The patch this nanobody covers on a mannose-binding lectin from Mycobacteriales is a small stretch of strands bordered by loops. The strands offer valine, tyrosine, lysine and glutamine side chains, while the loops bring several acidic residues and exposed backbone. All structures and binding outcomes here are computed from models, not measured.

Target sequence: MGDTLTEGQKLEKGGSLTSNNGAYTLTLQDDGNLVLEARGQAVWSTSTNGQDVVRAEVQTDGNFVLYTSEKPVWHTDTKGKKDVKLVLQDDRNLVLYAADGPAWSSKTETSEPPPPAPEAAAPEPEVAPAAVEEPAPPAGT

Starting nanobody: DVQLVESGGGLVQPGGSLRLSCAASESSFFSYPLAWYRQGPGEQRELVAVIFGIDVTNYADSVKGRFTISRDNAKNMVYLLMSNLRPEDTAVYYCNRYLGGPWGQGTQVTVSS

Structure prediction before any mutation:
Amino acid sequence: MGDTLTEGQKLEKGGSLTSNNGAYTLTLQDDGNLVLEARGQAVWSTSTNGQDVVRAEVQTDGNFVLYTSEKPVWHTDTKGKKDVKLVLQDDRNLVLYAADGPAWSSKTETSEPPPPAPEAAAPEPEVAPAAVEEPAPPAGT
Amino acid sequence: DVQLVESGGGLVQPGGSLRLSCAASESSFFSYPLAWYRQGPGEQRELVAVIFGIDVTNYADSVKGRFTISRDNAKNMVYLLMSNLRPEDTAVYYCNRYLGGPWGQGTQVTVSS
Repeated sequence: MGDTLTEGQKLEKGGSLTSNNGAYTLTLQDDGNLVLEARGQAVWSTSTNGQDVVRAEVQTDGNFVLYTSEKPVWHTDTKGKKDVKLVLQDDRNLVLYAADGPAWSSKTETSEPPPPAPEAAAPEPEVAPAAVEEPAPPAGT
Repeated sequence: DVQLVESGGGLVQPGGSLRLSCAASESSFFSYPLAWYRQGPGEQRELVAVIFGIDVTNYADSVKGRFTISRDNAKNMVYLLMSNLRPEDTAVYYCNRYLGGPWGQGTQVTVSS
């Protein structure tokens, strides 16, 4: 609920963060992808669709990790960072902050104003590859 | 660059309270985690409080339980409510983005012993 996950918190299937301005969402979709959308239009993802991801967790060891029921399949590689917070910002960026500074970012910030709230139907999605690729090493490091 | 204006400082007795306010010239400032810092005479600027998103906060141990950071994004304001003030809280207080700069002029808080 809200725009921030702290240590020990997670998204489960269908769970989401929403930026404070309401324009951006980060959703763990039922297909296992974690997708950042601007008013329903995908701008970034972990590209984990097709894997049975059941949670995305900010761990007390400082890592942010996507798990299937038995194994990690994607992580920010931030183990060892302290007091981490994952924040979906009103500039569209997803940032994992640690006590010593930003530790990881999706690098999706924009200076453009957020799209207006939907009153009309959103444009149909572009026919495009599922998401922008990020490295998706297994967690456990 | 963003212009930052801190206000609400003043002279108070030990045990007193103050509420600091911060305005910024650009609304994009409020897209970030926001923080209050302070700098005593001859000291380095130190982090006092930070707010991530709407309501997730961290505080320096020296102020925990006495200070409360908050934000009102509709009004483009960030606040620091300071209670039970002590002489060691005397400093110039600054707002900024978490781990950001440049800095405003700050607002002086003086707690007389």

Numbering runs sequentially along each chain, not by an antibody scheme. Every mutation is in the binder, and each round is compared with the working design, the best so far.

## Round 1: Positions 30, 32 and 99

Q: What happens with phenylalanine 30 to tyrosine, tyrosine 32 to phenylalanine and leucine 99 to isoleucine?

A: Predicted binding is weaker, so the starting design stays. The two CDR1 residues only graze the target, and CDR3's Leu99 rests against target Gly101. The mutant has no reliable pose, and no single mutation can be blamed.

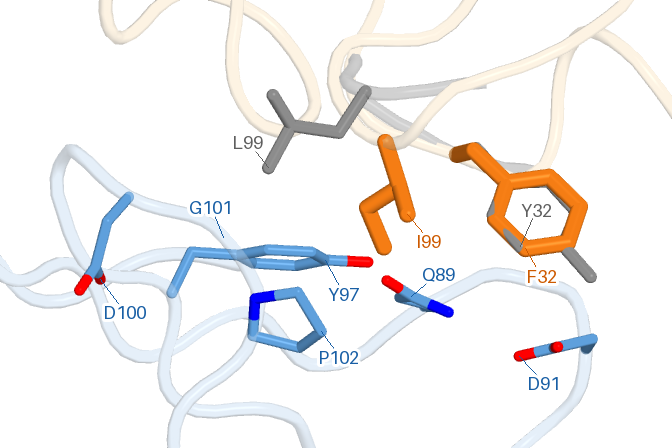
Leucine 99 to isoleucine and tyrosine 32 to phenylalanine near target Asp91, Tyr97 and Gly101, with old side chains gray, new ones orange and target residues blue. Throughout, dashed lines are the polar contacts of just the one model drawn; the text follows the consensus of the predictions, so the two can differ.

## Round 2: Position 56

Q: How does valine 56 to histidine fare?

A: It brings a large predicted loss and is dropped. In CDR2, Val56 sits against target Thr4, Thr6 and Lys85. Histidine leaves the pose uncertain, perhaps because a larger, polar ring fits poorly there.

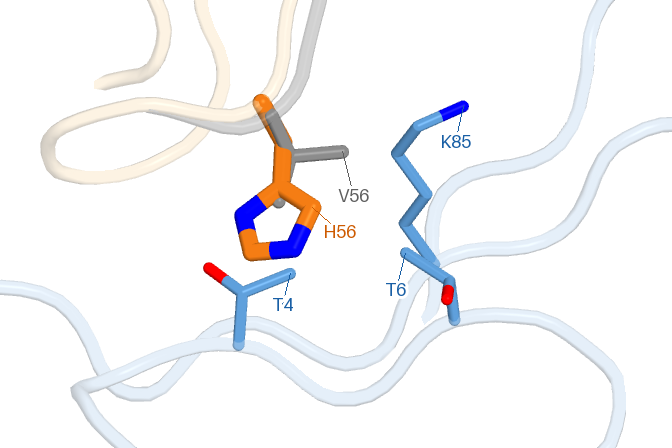
Valine 56 to histidine beside target Thr4, Thr6 and Lys85.

## Round 3: Position 52

Q: What about phenylalanine 52 to tryptophan?

A: The prediction is about level, so Phe52 stays. This CDR2 ring lies on target Lys85, Val87 and Tyr97, and tryptophan gives up Val87. Binder Asn58 gains a hydrogen bond to Lys85 while Val56 loses Thr6 and Lys85, changes that may cancel out.

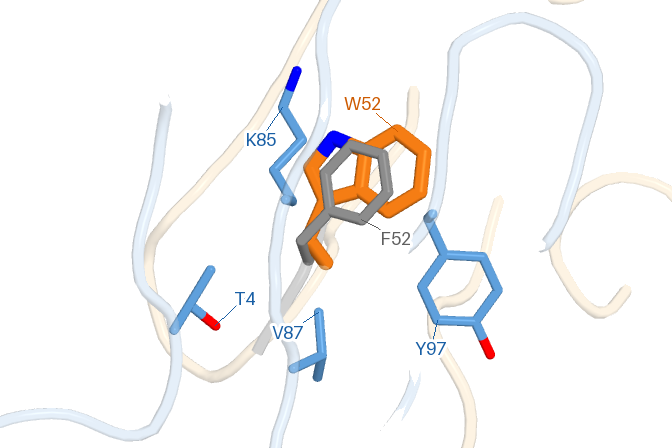
Phenylalanine 52 to tryptophan beside target Lys85, Val87 and Tyr97.

## Round 4: Position 32

Q: What does tyrosine 32 to asparagine do?

A: It ranks far lower and is discarded. Tyr32 only brushes target Gln89, Asp91 and Tyr97, yet the mutant finds no dependable pose. Such light contacts hardly explain the loss, though asparagine may be too short to fill the space.

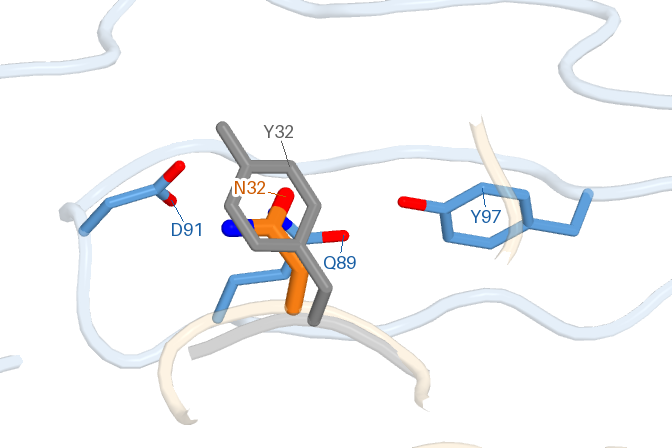
Tyrosine 32 to asparagine near target Gln89, Asp91 and Tyr97.

## Round 5: Position 31

Q: And serine 31 to lysine?

A: Predicted binding is much weaker, so serine remains. Ser31 in CDR1 nestles against target Asp90 and Asp91. Lysine complements their charge, but the model cannot place this mutant with confidence, suggesting that fit matters more here.

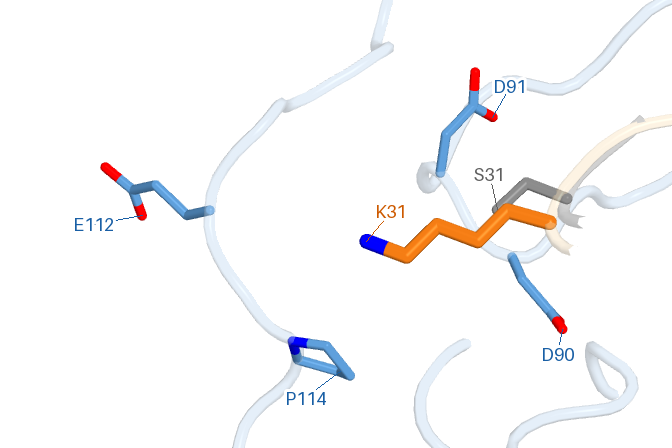
Serine 31 to lysine near target Asp90 and Asp91.

## Round 6: Positions 32, 52 and 54

Q: What follows from tyrosine 32 to arginine, phenylalanine 52 to tryptophan and isoleucine 54 to arginine?

A: The trio comes out far ahead in the prediction and becomes the working design. Where tyrosine made glancing contact, Arg32 leans on target Gln89 and forms a salt bridge with Asp91. Trp52 covers Lys85, Val87 and Tyr97, as phenylalanine did. In CDR2, Arg54 retains isoleucine's backbone hydrogen bond to target Asp3 and its contact with Asn20.

Binder Ser31 adds a backbone-to-backbone hydrogen bond with target Asp90, and Asn58 and Val56 shift their contacts as in round 3. Tryptophan alone was neutral, so the arginines plausibly suit these acidic loops, but neither is isolated here.

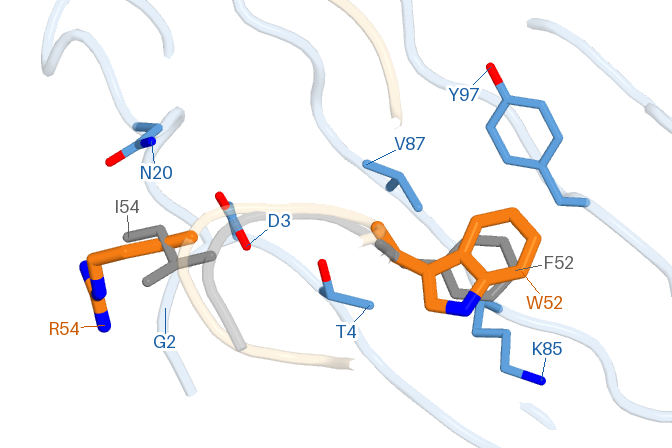
Phenylalanine 52 to tryptophan and isoleucine 54 to arginine near target Asp3, Asn20, Lys85, Val87 and Tyr97.

## Round 7: Position 53

Q: What comes of glycine 53 to methionine?

A: The predicted loss is large, and glycine stays. Gly53 in CDR2 skims target Asp3 and Thr4, while methionine yields no trustworthy pose. There may be no room for its side chain, or the loop may need glycine's flexibility.

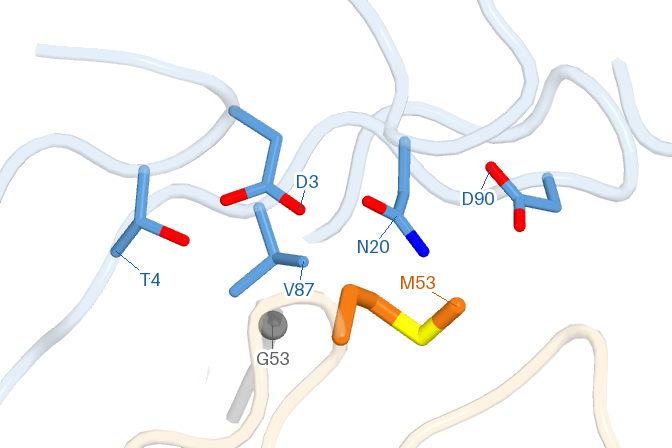
Glycine 53 to methionine near target Asp3 and Thr4.

## Round 8: Position 58

Q: How does asparagine 58 to tryptophan do?

A: It falls far behind in the prediction and is set aside. Asn58 in CDR2 hydrogen-bonds to target Lys85. With tryptophan the binder has no convincing placement, possibly because the ring crowds that lysine.

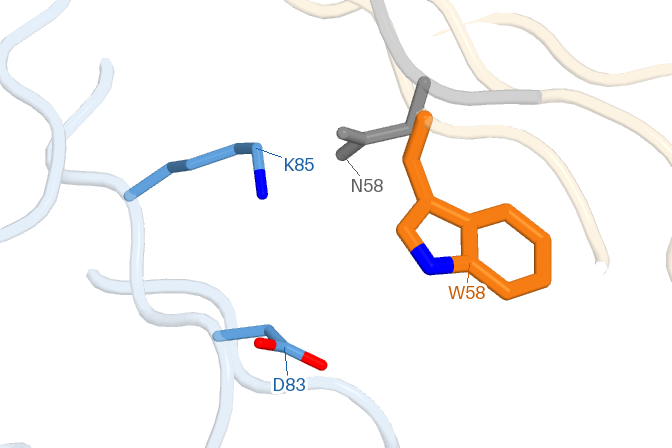
Asparagine 58 to tryptophan near target Asp83 and Lys85.

## Round 9: Position 58

Q: And asparagine 58 to serine?

A: Predicted binding is stronger, and serine joins the working design. Ser58 only grazes target Lys85, so asparagine's hydrogen bond is evidently dispensable. The contacts do not explain the gain, but both substitutions fit a preference for a small side chain.

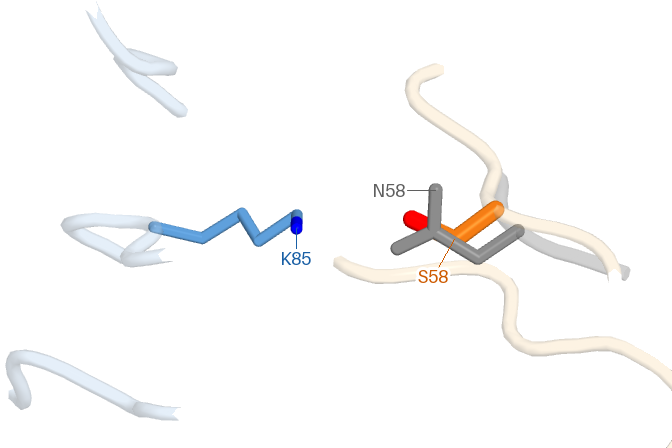
Asparagine 58 to serine beside target Lys85.

## Round 10: Positions 30, 31 and 98

Q: What happens with phenylalanine 30 to tyrosine, serine 31 to glycine and tyrosine 98 to glutamate?

A: The set ranks far lower and is not kept. Phe30 is peripheral, but Ser31 lies against target Asp90 and Asp91. CDR3's Tyr98 meets target Tyr97 and hydrogen-bonds to the backbone of Ala98 and Ala99. No clear pose emerges. Glutamate may be unwelcome on this acidic surface, though the effects cannot be separated.

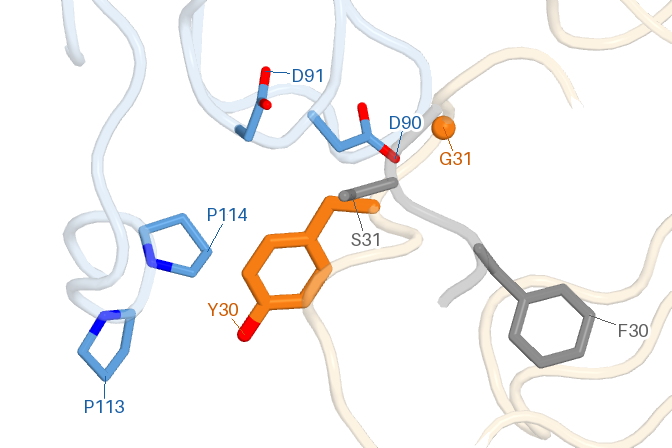
Serine 31 to glycine and phenylalanine 30 to tyrosine near target Asp90 and Asp91.

## Round 11: Position 99

Q: What does leucine 99 to phenylalanine do?

A: It gives a predicted gain and is carried forward. Leucine reaches only target Gly101, whereas phenylalanine spreads across Ala99, Asp100 and Gly101. A flat, nonpolar ring probably suits this exposed loop, even though binder Asn73 loses a hydrogen bond to target Asn20.

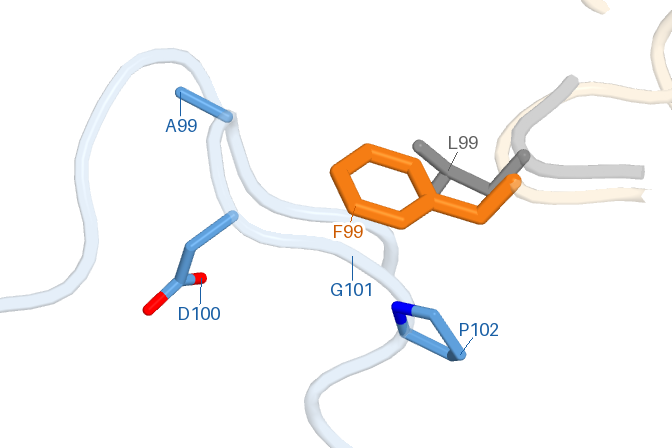
Leucine 99 to phenylalanine beside target Ala99, Asp100 and Gly101.

## Round 12: Positions 52, 54 and 99

Q: What about tryptophan 52 to phenylalanine, arginine 54 to threonine and phenylalanine 99 to glycine?

A: Predicted binding is much weaker, so the working design stands. Binder Phe52 and Pro33 lose target Val87, and Gly99 makes no lasting contact. Thr54 hydrogen-bonds to target Asp3 and Asn20 but lacks arginine's packing against Asn20. Binder Val56 and Tyr98 pick up contacts, yet lost coverage may outweigh these, with no one mutation clearly responsible.

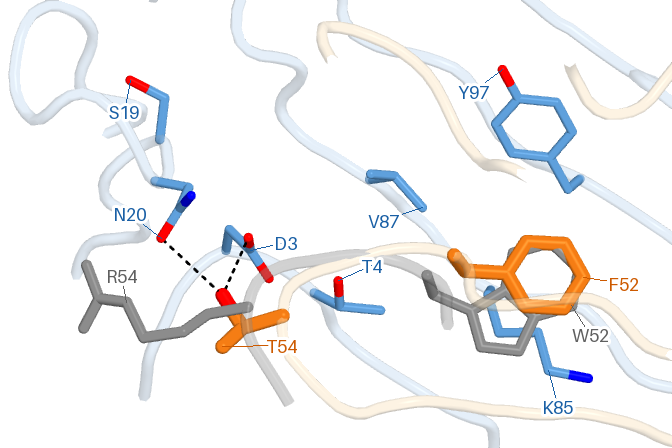
Tryptophan 52 to phenylalanine and arginine 54 to threonine near target Asp3, Asn20, Val87 and Tyr97.

## Round 13: Positions 31, 98 and 99

Q: How do serine 31 to arginine, tyrosine 98 to tryptophan and phenylalanine 99 to tyrosine fare?

A: Together they bring a large predicted loss and are dropped. Arg31 keeps serine's contacts and adds a hydrogen bond to target Glu112's backbone. Trp98 touches target Tyr97, Ala99 and Gly101 but forfeits tyrosine's hydrogen bonds, while Tyr99 trades phenylalanine's contacts for Pro102. The CDR3 changes are plausible culprits, though this round cannot show it.

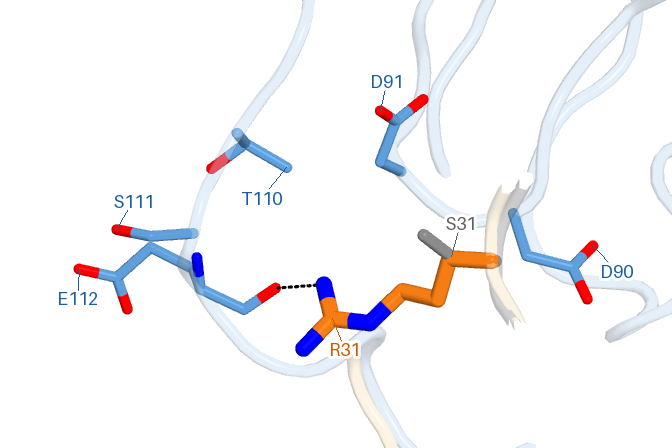
Serine 31 to arginine near target Asp90, Asp91 and Glu112.

## Round 14: Position 30

Q: What comes of phenylalanine 30 to leucine?

A: Predicted binding is essentially unchanged, and Phe30 stays. Neither side chain touches the target consistently, which probably explains the tie.

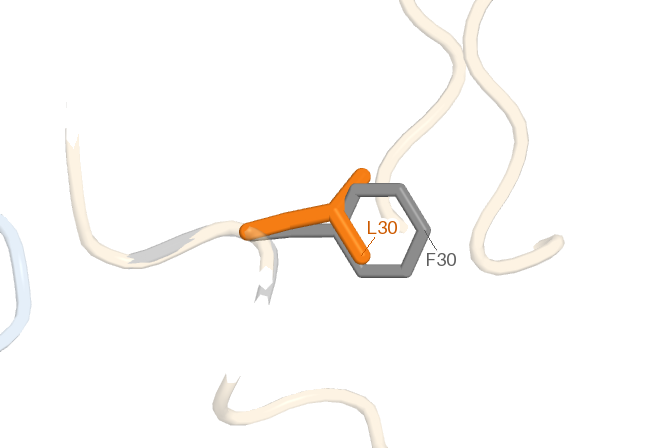
Phenylalanine 30 to leucine, with no target residue close enough to draw.

## Round 15: Position 54

Q: And arginine 54 to phenylalanine?

A: It ranks lower, so arginine remains. Phenylalanine preserves the backbone hydrogen bond to target Asp3 and still lies against Asn20, but loses the hydrogen bond Arg54 now makes to Asn20. Binder Asn73 regains its own bond there, apparently without compensating. A long, positive side chain seems to suit this polar corner better.

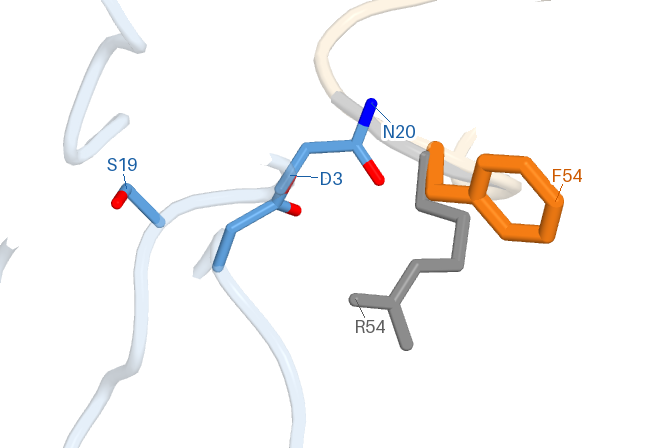
Arginine 54 to phenylalanine beside target Asp3, Ser19 and Asn20.

## Round 16: Position 98

Q: What does tyrosine 98 to tryptophan do alone?

A: It comes out far behind in the prediction and is discarded. Tryptophan still meets target Tyr97, but the hydrogen bonds to the backbone of target Ala98 and Ala99 disappear. Binder Phe99 exchanges Ala99 for Pro102, and Pro33 loses Val87. Tyrosine's hydroxyl likely anchors CDR3 in a way the bulkier ring cannot.

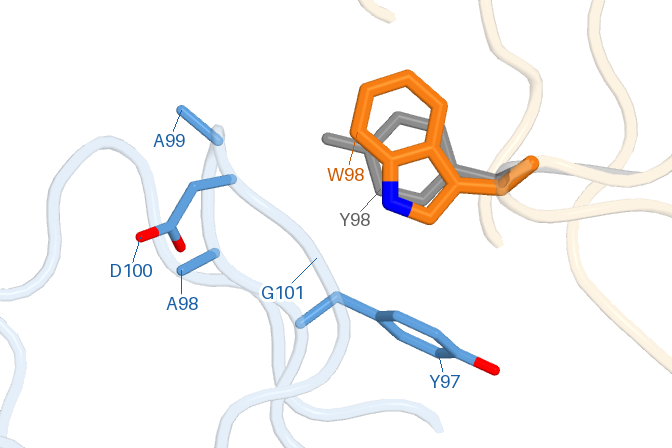
Tyrosine 98 to tryptophan beside target Tyr97, Ala98 and Ala99.

## What the target wants

The best design dates from round 11 and carries Arg32, Trp52, Arg54, Ser58 and Phe99. It has a confidently modelled interface and ranks far higher than the start.

Final nanobody: DVQLVESGGGLVQPGGSLRLSCAASESSFFSRPLAWYRQGPGEQRELVAVIWGRDVTSYADSVKGRFTISRDNAKNMVYLLMSNLRPEDTAVYYCNRYFGGPWGQGTQVTVSS

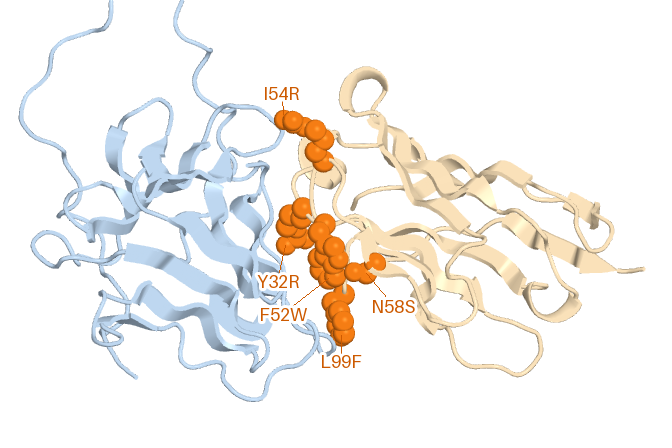
The final complex, with the target pale blue, the binder pale orange and the side chains that differ from the start as orange spheres.

Over the strands, the predictions favor an aromatic ring at binder position 52, covering target Lys85, Val87 and Tyr97 alongside binder Pro33. In CDR3, they favor Tyr98 for hydrogen bonds to the target backbone and Phe99 for lying along the loop from Ala99 to Gly101.

At the polar edges, they favor Arg54 by target Asp3 and Asn20, and Ser31 against Asp90 and Asp91. Arg32 rests on target Gln89, but it is never tested alone, and its salt bridge is absent from the final model.

The predictions argue against extra bulk at binder positions 31, 53, 56 and 58, against asparagine at 32, and against trading away the tyrosine at 98.